Editing a minibinder against a Rhizobium DUF7674 protein

How can a small protein grip a surface where oily and charged side chains lie side by side? This site on the DUF7674 domain-containing protein from Rhizobium mixes aromatic rings and isoleucines with acids and arginines. Covering the oily groups is generally favorable, but charges that lose their water need new partners.

All structures and outcomes here are computed predictions, and none comes from an experiment.

The target sequence: MSKDKTNQSSFEFDRSNMFEPLLEADPSFCGMWESFKRTYESDDDELPNYIALAELARHLVQNLETGNTNRFSAVFDVVERWHLTGDPYVKETATIGLLEDLQNTRLHRNTRPEDFLSWLQPETRIWWVKVQEFWTTGKLIR

The starting binder, with 65 residues and two helices: EEEVEREVFVAFVKEYREVLDDLYEAYFQMADSGDDGEDSKEIAKALFKLYENLKEGYREILFEE

Co-folded model of the target and the binder:
């Protein structure tokens, strides 16, 4: 754990601001985000974003299923930025909190995870493939 | 034999994901129920924190150090 001693503030995103550009990219998620914040009504702890990402995954799959993909380019541009310039928390939650859920076949009725591929930018696609490799081979994500 | 061990491991992780999915649904139902009572809010917050903790364990299972 020696890397935490540096005074690094170079990350574009941390857990407190990662959703700001996402809400701009897809305003239809704003209601769910506000409901999440209202339920949490935190005490001062950092926002625990995994549930919000689970909801986002379901929102995106529902939009895929209904053909409402006009915001996907903007959404996945944000996801690419999470993987490129997010701090360690944001990078991990983008993969396990979002990409892994988008691959969850339980969420898909008339679509498949592969239907997201055309919107994935280069860094996001790297992590998408690693999650996919886990499901096919049991190889841990690294 | 090695293939069987990997199949069992992936099946376990799949069941772990099923638990996470069920927990999310419980949280969602409590959070969006329209019941604003103190007990309902406390239960939703507890489900939320439990989901977060289990998702952290799930992440540790999928990532290798």
């Amino acid at each position: 754990m020696s890397k935490d001693k540096t005074n690094q503030s170079s990350f574009e995103f941390d857990r407190s601001n990662m959703f700001e550009p996402l809400l701009e990219a897809d305003p239809s998620f704003c209601g769910m985000w506000e409901s999440f914040k209202r339920t949490y009504e935190s005490d001062d702890d950092e926002l625990p974003n995994y549930i919000a990402l689970a909801e986002l995954a379901r929102h995106l799959v529902q939009n895929l299923e209904t053909g409402n993909t006009n915001r996907f380019s903007a959404v996945f541009d944000v996801v690419e930025r999470w993987h490129l310039t997010g701090d360690p928390y944001v990078k991990e939650t983008a993969t396990i909190g979002l990409l892994e859920d988008l691959q969850n076949t339980r969420l898909h009725r008339n679509t498949r995870p592969e239907d997201f591929l055309s919107w994935l930018q280069p860094e996001t696609r790297i992590w998408w493939v690693k999650v996919q490799e886990f499901w096919t081979t049991g190889k841990l994500i690294r | 034999e090695e293939e069987v061990e990997r199949e069992v491991f992936v099946a376990f992780v799949k069941e772990y994901r099923e638990v996470l999915d069920d927990l999310y649904e419980a949280y969602f139902q409590m959070a969006d129920s329209g019941d604003d009572g103190e007990d309902s809010k406390e239960i939703a917050k507890a489900l939320f924190k439990l989901y977060e903790n289990l998702k952290e364990g799930y992440r540790e299972i999928l990532f290798e150090e």

Each trial edits the best design so far, called the parent sequence, and is compared with it. Edited residues always belong to the binder.

1. Y58, in the second helix, rests against target I96 and E100 and hydrogen-bonds to E100. True or false: Y58K weakens predicted binding? True, and by a lot. K58 forms a salt bridge with E100 and touches target W135, but it leaves I96, the binder shifts, and binder V10 and K14 lose W135. A flexible charged chain seems a poor substitute for the ring.

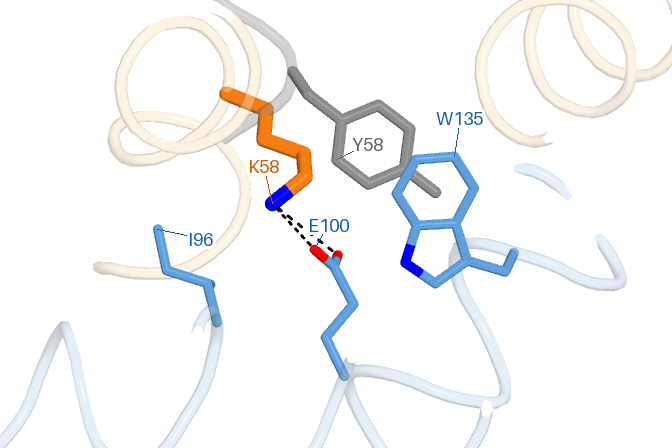
Y58K near target I96, E100 and W135, with the old binder laid onto the new pose, the old side chain gray, the new one orange and target residues blue. Dashes in these pictures mark polar contacts in a single prediction; the discussion ignores those that don't recur across predictions.

2. Binder R17 pairs with target E100, Y27 touches target T39 and I51, E52 bonds to the backbone of target Y50 and I51, and E64 lies against target L140. With R17L, Y27G, E52I and E64Y, would the modelled binder hold on more firmly? No, far less firmly. No reliable binding arrangement emerges, and the blame cannot be assigned to one edit.

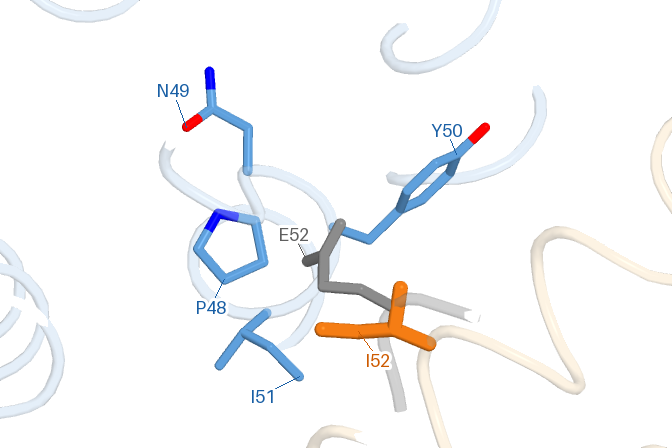
E52I beside target P48, N49, Y50 and I51.

3. K55, in the second helix, touches target Y50 and I96, bonds to the I96 backbone and pairs with target D101. Does K55R compromise predicted binding? Yes, it does. Arginine keeps Y50 and the backbone bond but loses the salt bridge and the packing against I96. The charge is unchanged, so its broader tip probably fits less well.

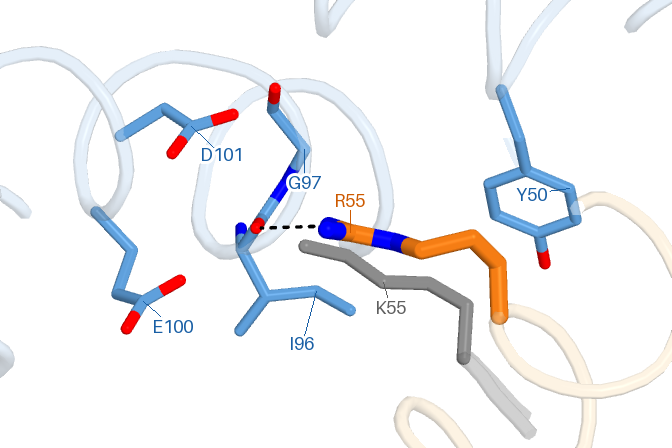
K55R among target Y50, I96, E100 and D101.

4. F48, in the second helix, sits among target F36, Y40, P48 and I51. Is it true that F48W makes a weaker binder? No, predicted binding barely shifts, and the parent sequence stays. Tryptophan loses F36 but keeps the others, suggesting that this oily patch has room for a larger ring without rewarding it.

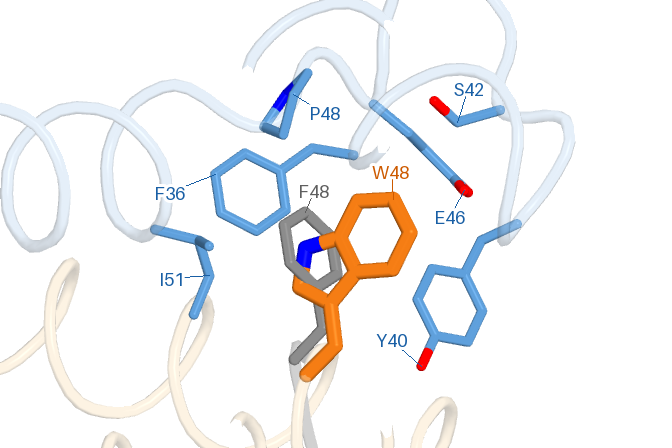
F48W beside target F36, Y40, P48 and I51.

5. Y58 offers its ring to target I96 and a hydrogen bond to target E100. Would Y58Q give a firmer hold? No, the predicted hold is much weaker. Glutamine still bonds to E100 but trades I96 for target W135, which binder V10 and K14 again lose. As with lysine, a polar link to E100 apparently cannot replace tyrosine's flat, rigid bulk.

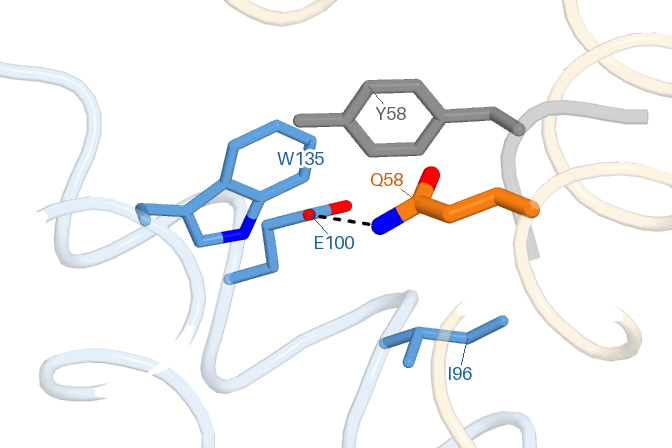
Y58Q with target I96, E100 and W135.

6. R17, in the first helix, forms a salt bridge with target E100 and touches target N104 and W135. Is binding compromised by R17E? No, it is predicted to strengthen, and the edit joins the parent sequence. E17 still touches W135 but lies near the like charges of target E100 and D101, while binder E18 loses its salt bridge to target R106. Binder V10 gains target F134, yet the contacts do not readily explain the improvement.

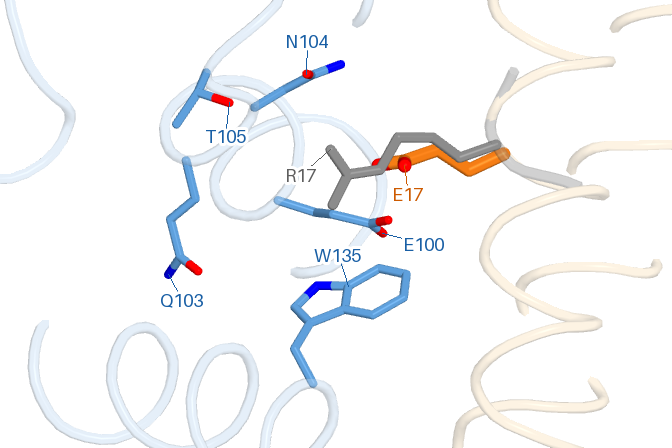
R17E near target E100, N104 and W135.

7. Binder Y24 lies across target I51, A54, E55 and R58, bonding to E55. Binder Y51 touches target Y50 and I51, E56 bonds to that Y50, and L62 meets target F134 and the I141 backbone. True or false: Y24F, Y51H, E56D and L62Q together weaken predicted binding? True, severely. F24 and H51 retain only I51, although D56 keeps its bond and Q62 bonds to the backbone of target I141 and R142. Thinner aromatic packing may be responsible, but no edit is isolated.

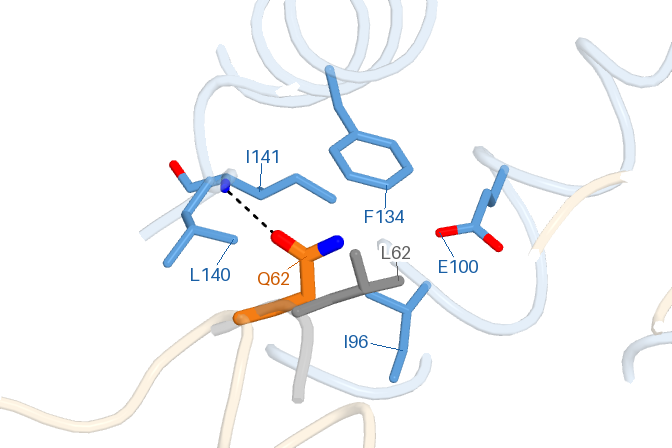
L62Q among target I96, F134, L140 and I141.

8. Binder E25 pairs with target R58, F48 touches target Y40, P48 and I51, Y58 meets target I96 and E100, and R59 pairs with target E92. Would E25M, F48Y, Y58E and R59P tighten the modelled grip? No, it is far looser, with no dependable placement of the binder. Proline may disrupt the second helix, and E58 may repel E100, though these effects cannot be separated.

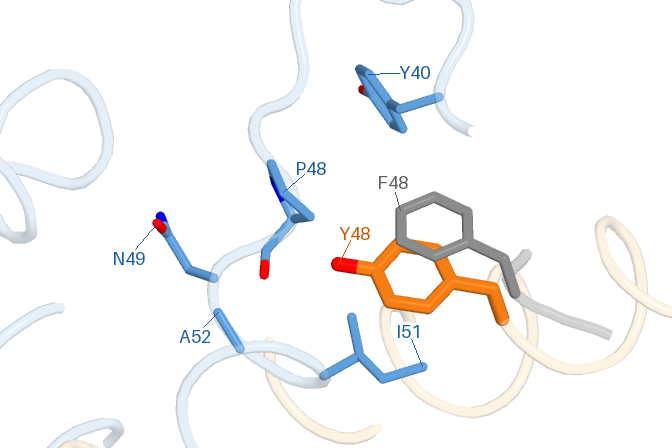
F48Y laid onto the earlier design's pose, near target Y40, P48 and I51.

9. Binder A44 has no lasting contact, while K55, R59 and F63 all lean on target I96, with R59 also pairing with target E92. Do A44V, K55L, R59N and F63H compromise predicted binding? Yes, badly. The complex is too uncertain to read new contacts from. Changing so much of the surface around I96 at once is a plausible cause.

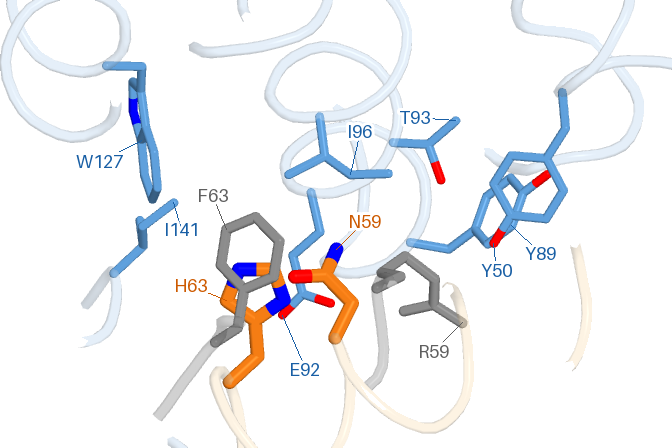
R59N and F63H laid onto the earlier design's pose, near target Y50, E92, I96 and I141.

10. Y24, in the first helix, covers target I51, A54, E55 and R58 and hydrogen-bonds to E55. Is it true that Y24F alone weakens the binder? Yes, predicted binding falls sharply. Phenylalanine keeps the same neighbors but cannot make the hydrogen bond, which points to the hydroxyl as valuable at this partly charged patch. This edit may also account for much of the loss in trial 7.

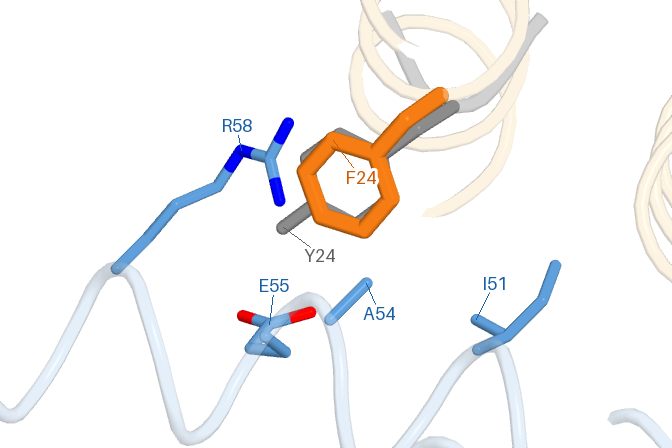
Y24F against target I51, A54, E55 and R58.

11. Binder V10 touches target F134 and W135, and E52 meets target Y50 and the I51 backbone. Near the binder's tail, F63 lies on target E92, T95, I96 and I141, and E64 pairs with target R142. With V10L, E52D, F63R and E64G, would the binder hold more firmly? Yes, a firmer hold is predicted, and all four enter the parent sequence. L10 touches target F134 and G138, D52 meets target P48, and G64 makes little contact. R63 forms a salt bridge with E92 and backbone-mediated hydrogen bonds with I141 and R142. These polar links may outweigh the lost packing, but the credit belongs to the group.

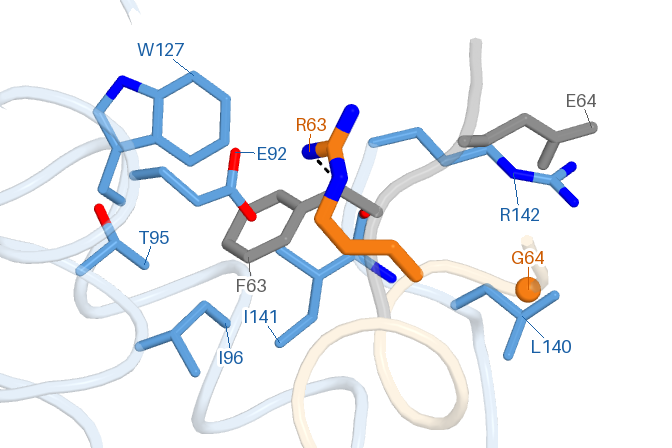
F63R and E64G near target E92, I96, L140, I141 and R142.

12. Binder E2 has no regular partner, Y24 covers the patch around target E55, E56 touches target Y50, and R59 pairs with target E92. Do E2K, Y24F, E56V and R59M compromise binding? Yes, the predicted loss is large. Their packing partners persist and K2 stays free, but M59 cannot form the salt bridge. That loss and the missing hydroxyl are both suspects, although Y24 shows no bond to E55 in this parent sequence.

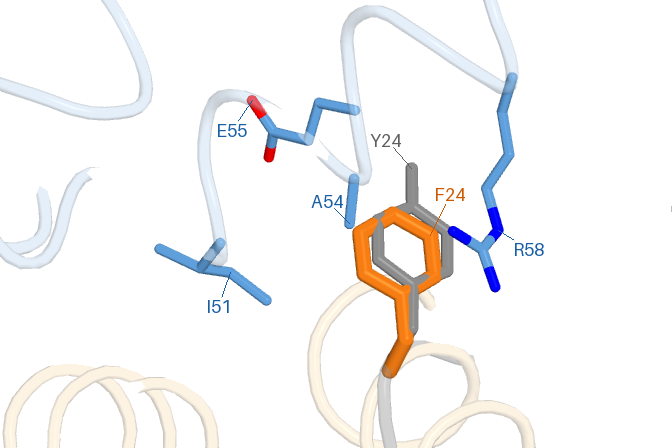
Y24F with target I51, A54, E55 and R58.

13. Binder R6 touches target T137, E18 touches target R106, F48 sits among target T39, Y40, P48 and I51, and G64 grazes target L140 and R142. True or false: R6I, E18K, F48M and G64A weaken predicted binding? False, it hardly moves, and the edits are not kept. I6 and A64 only brush the target, K18 stays on R106, and M48 exchanges I51 for target F36. Position 48 seems to accept various large oily side chains.

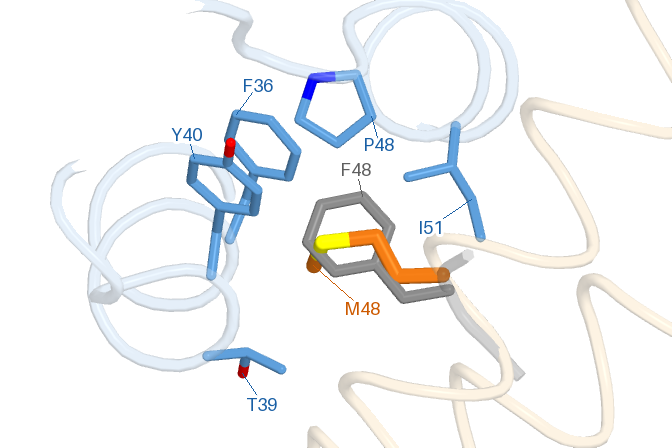
F48M among target F36, T39, Y40, P48 and I51.

14. Binder R6 and E18 touch target T137 and R106 respectively, Y24 spans target I51, A54, E55 and R58, and K49 pairs with target D45. Would R6Y, E18G, Y24R and K49H secure a firmer hold? No, the computed hold is weaker. Y6 gains bonds to the target backbone, G18 nearly leaves R106, and H49 trades its salt bridge for contact with target Y40. R24 pairs with E55 but loses I51 and approaches the positive R58, which may contribute to the decline.

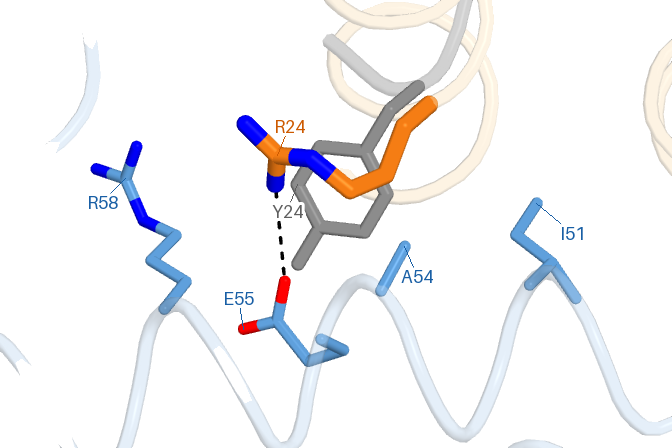
Y24R beside target I51, A54, E55 and R58.

15. Binder E17 touches target N104 and sits near the like charge of target E100. Does the reversal E17R compromise binding? No, predicted binding is about the same, and the parent sequence keeps E17. Arginine regains the E100 salt bridge and target W135 to no evident benefit. Read alongside trial 6, this suggests that the effect of charge here depends on the rest of the binder.

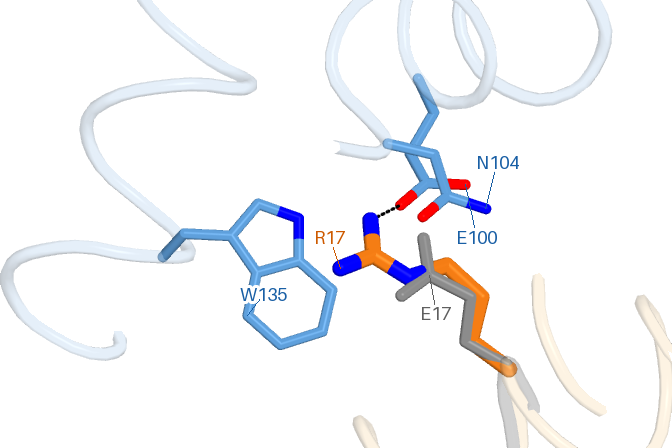
E17R near target E100, N104 and W135.

16. V13, in the first helix, nestles against target F134 and W135. Is it true that V13F makes a weaker binder? Yes, much weaker in the prediction. Phenylalanine touches the same rings, so the contacts alone do not explain the drop. The space may simply suit a compact side chain.

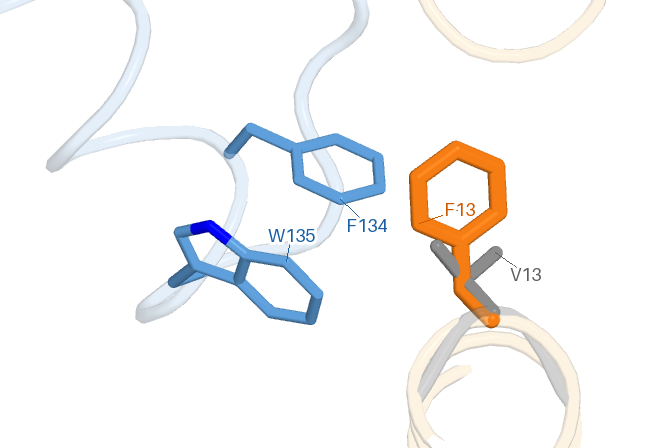
V13F against target F134 and W135.

17. E56, in the second helix, rests on target Y50. Would the binder hold more firmly with E56Q? No, it is expected to hold about as firmly as before, and the edit is dropped. Glutamine only skims Y50, so neither this contact nor the negative charge appears to contribute much.

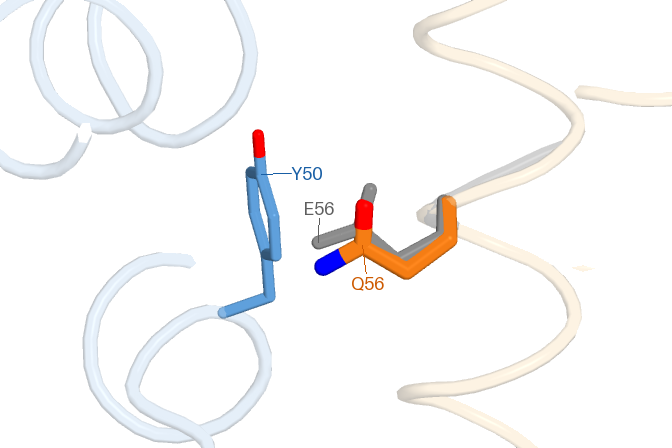
E56Q beside target Y50.

18. Binder V13 supplies a small oily contact to target F134 and W135. Does V13P compromise predicted binding? Yes, greatly, and no trustworthy complex results. Proline is compact too, but it lacks the backbone hydrogen that a helix uses for bonding, so it probably distorts the first helix.

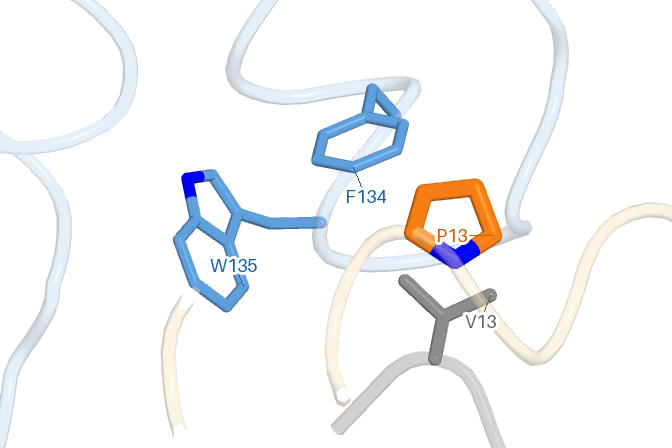
V13P with target F134 and W135.

19. Binder D21 bridges target R58 and R106 and bonds to target N104, and Y27 touches target I51. Binder E25 and I61 lightly brush target R58 and L140 respectively. True or false: D21A, E25G, Y27Q and I61N weaken predicted binding? True, by a wide margin, and the binder finds no convincing position. Losing the polar network of D21 is a likely contributor, as is a helix-loosening glycine, but neither is tested alone.

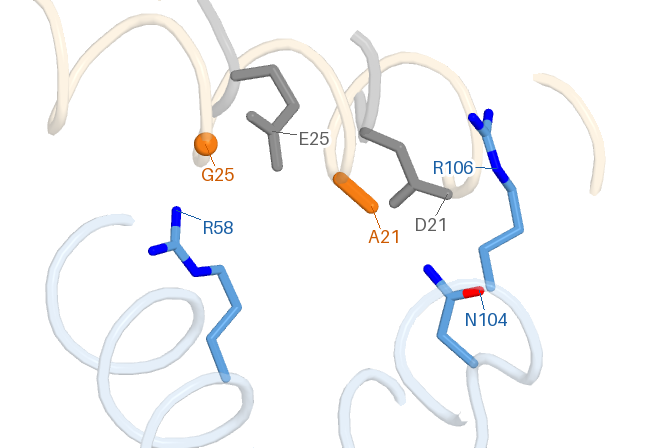
D21A and E25G near target R58, N104 and R106.

Which design comes out best? It is the one from trial 11, which carries V10L, R17E, E52D, F63R and E64G and is predicted to bind better than the start, with a confidently modelled interface.

Its sequence: EEEVEREVFLAFVKEYEEVLDDLYEAYFQMADSGDDGEDSKEIAKALFKLYDNLKEGYREILRGE

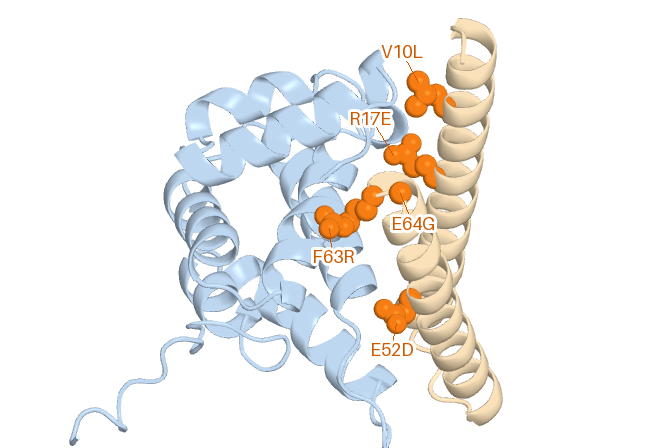
The whole final complex, with the target pale blue, the binder pale orange and side chains that differ from the start as orange spheres.

What does this target want from a binder? On the evidence of single edits, the predictions favor a compact valine at 13 against target F134 and W135, a tyrosine with its hydroxyl at 24 beside target E55, lysine over arginine at 55 by target Y50 and I96, and tyrosine at 58 against target E100. Position 48 suits a large oily side chain near target Y40 and P48, with some freedom of shape.

With less certainty, because the edits come in groups, the predictions favor an acid at 21 between target R58 and R106, and arginines at 59 and 63 facing target E92. In the best design, position 17 tolerates either charge and position 56 can do without one. The predictions argue against proline within the helices, a bulky ring at 13, and giving up either key tyrosine for a flexible polar side chain, even one that gains a salt bridge.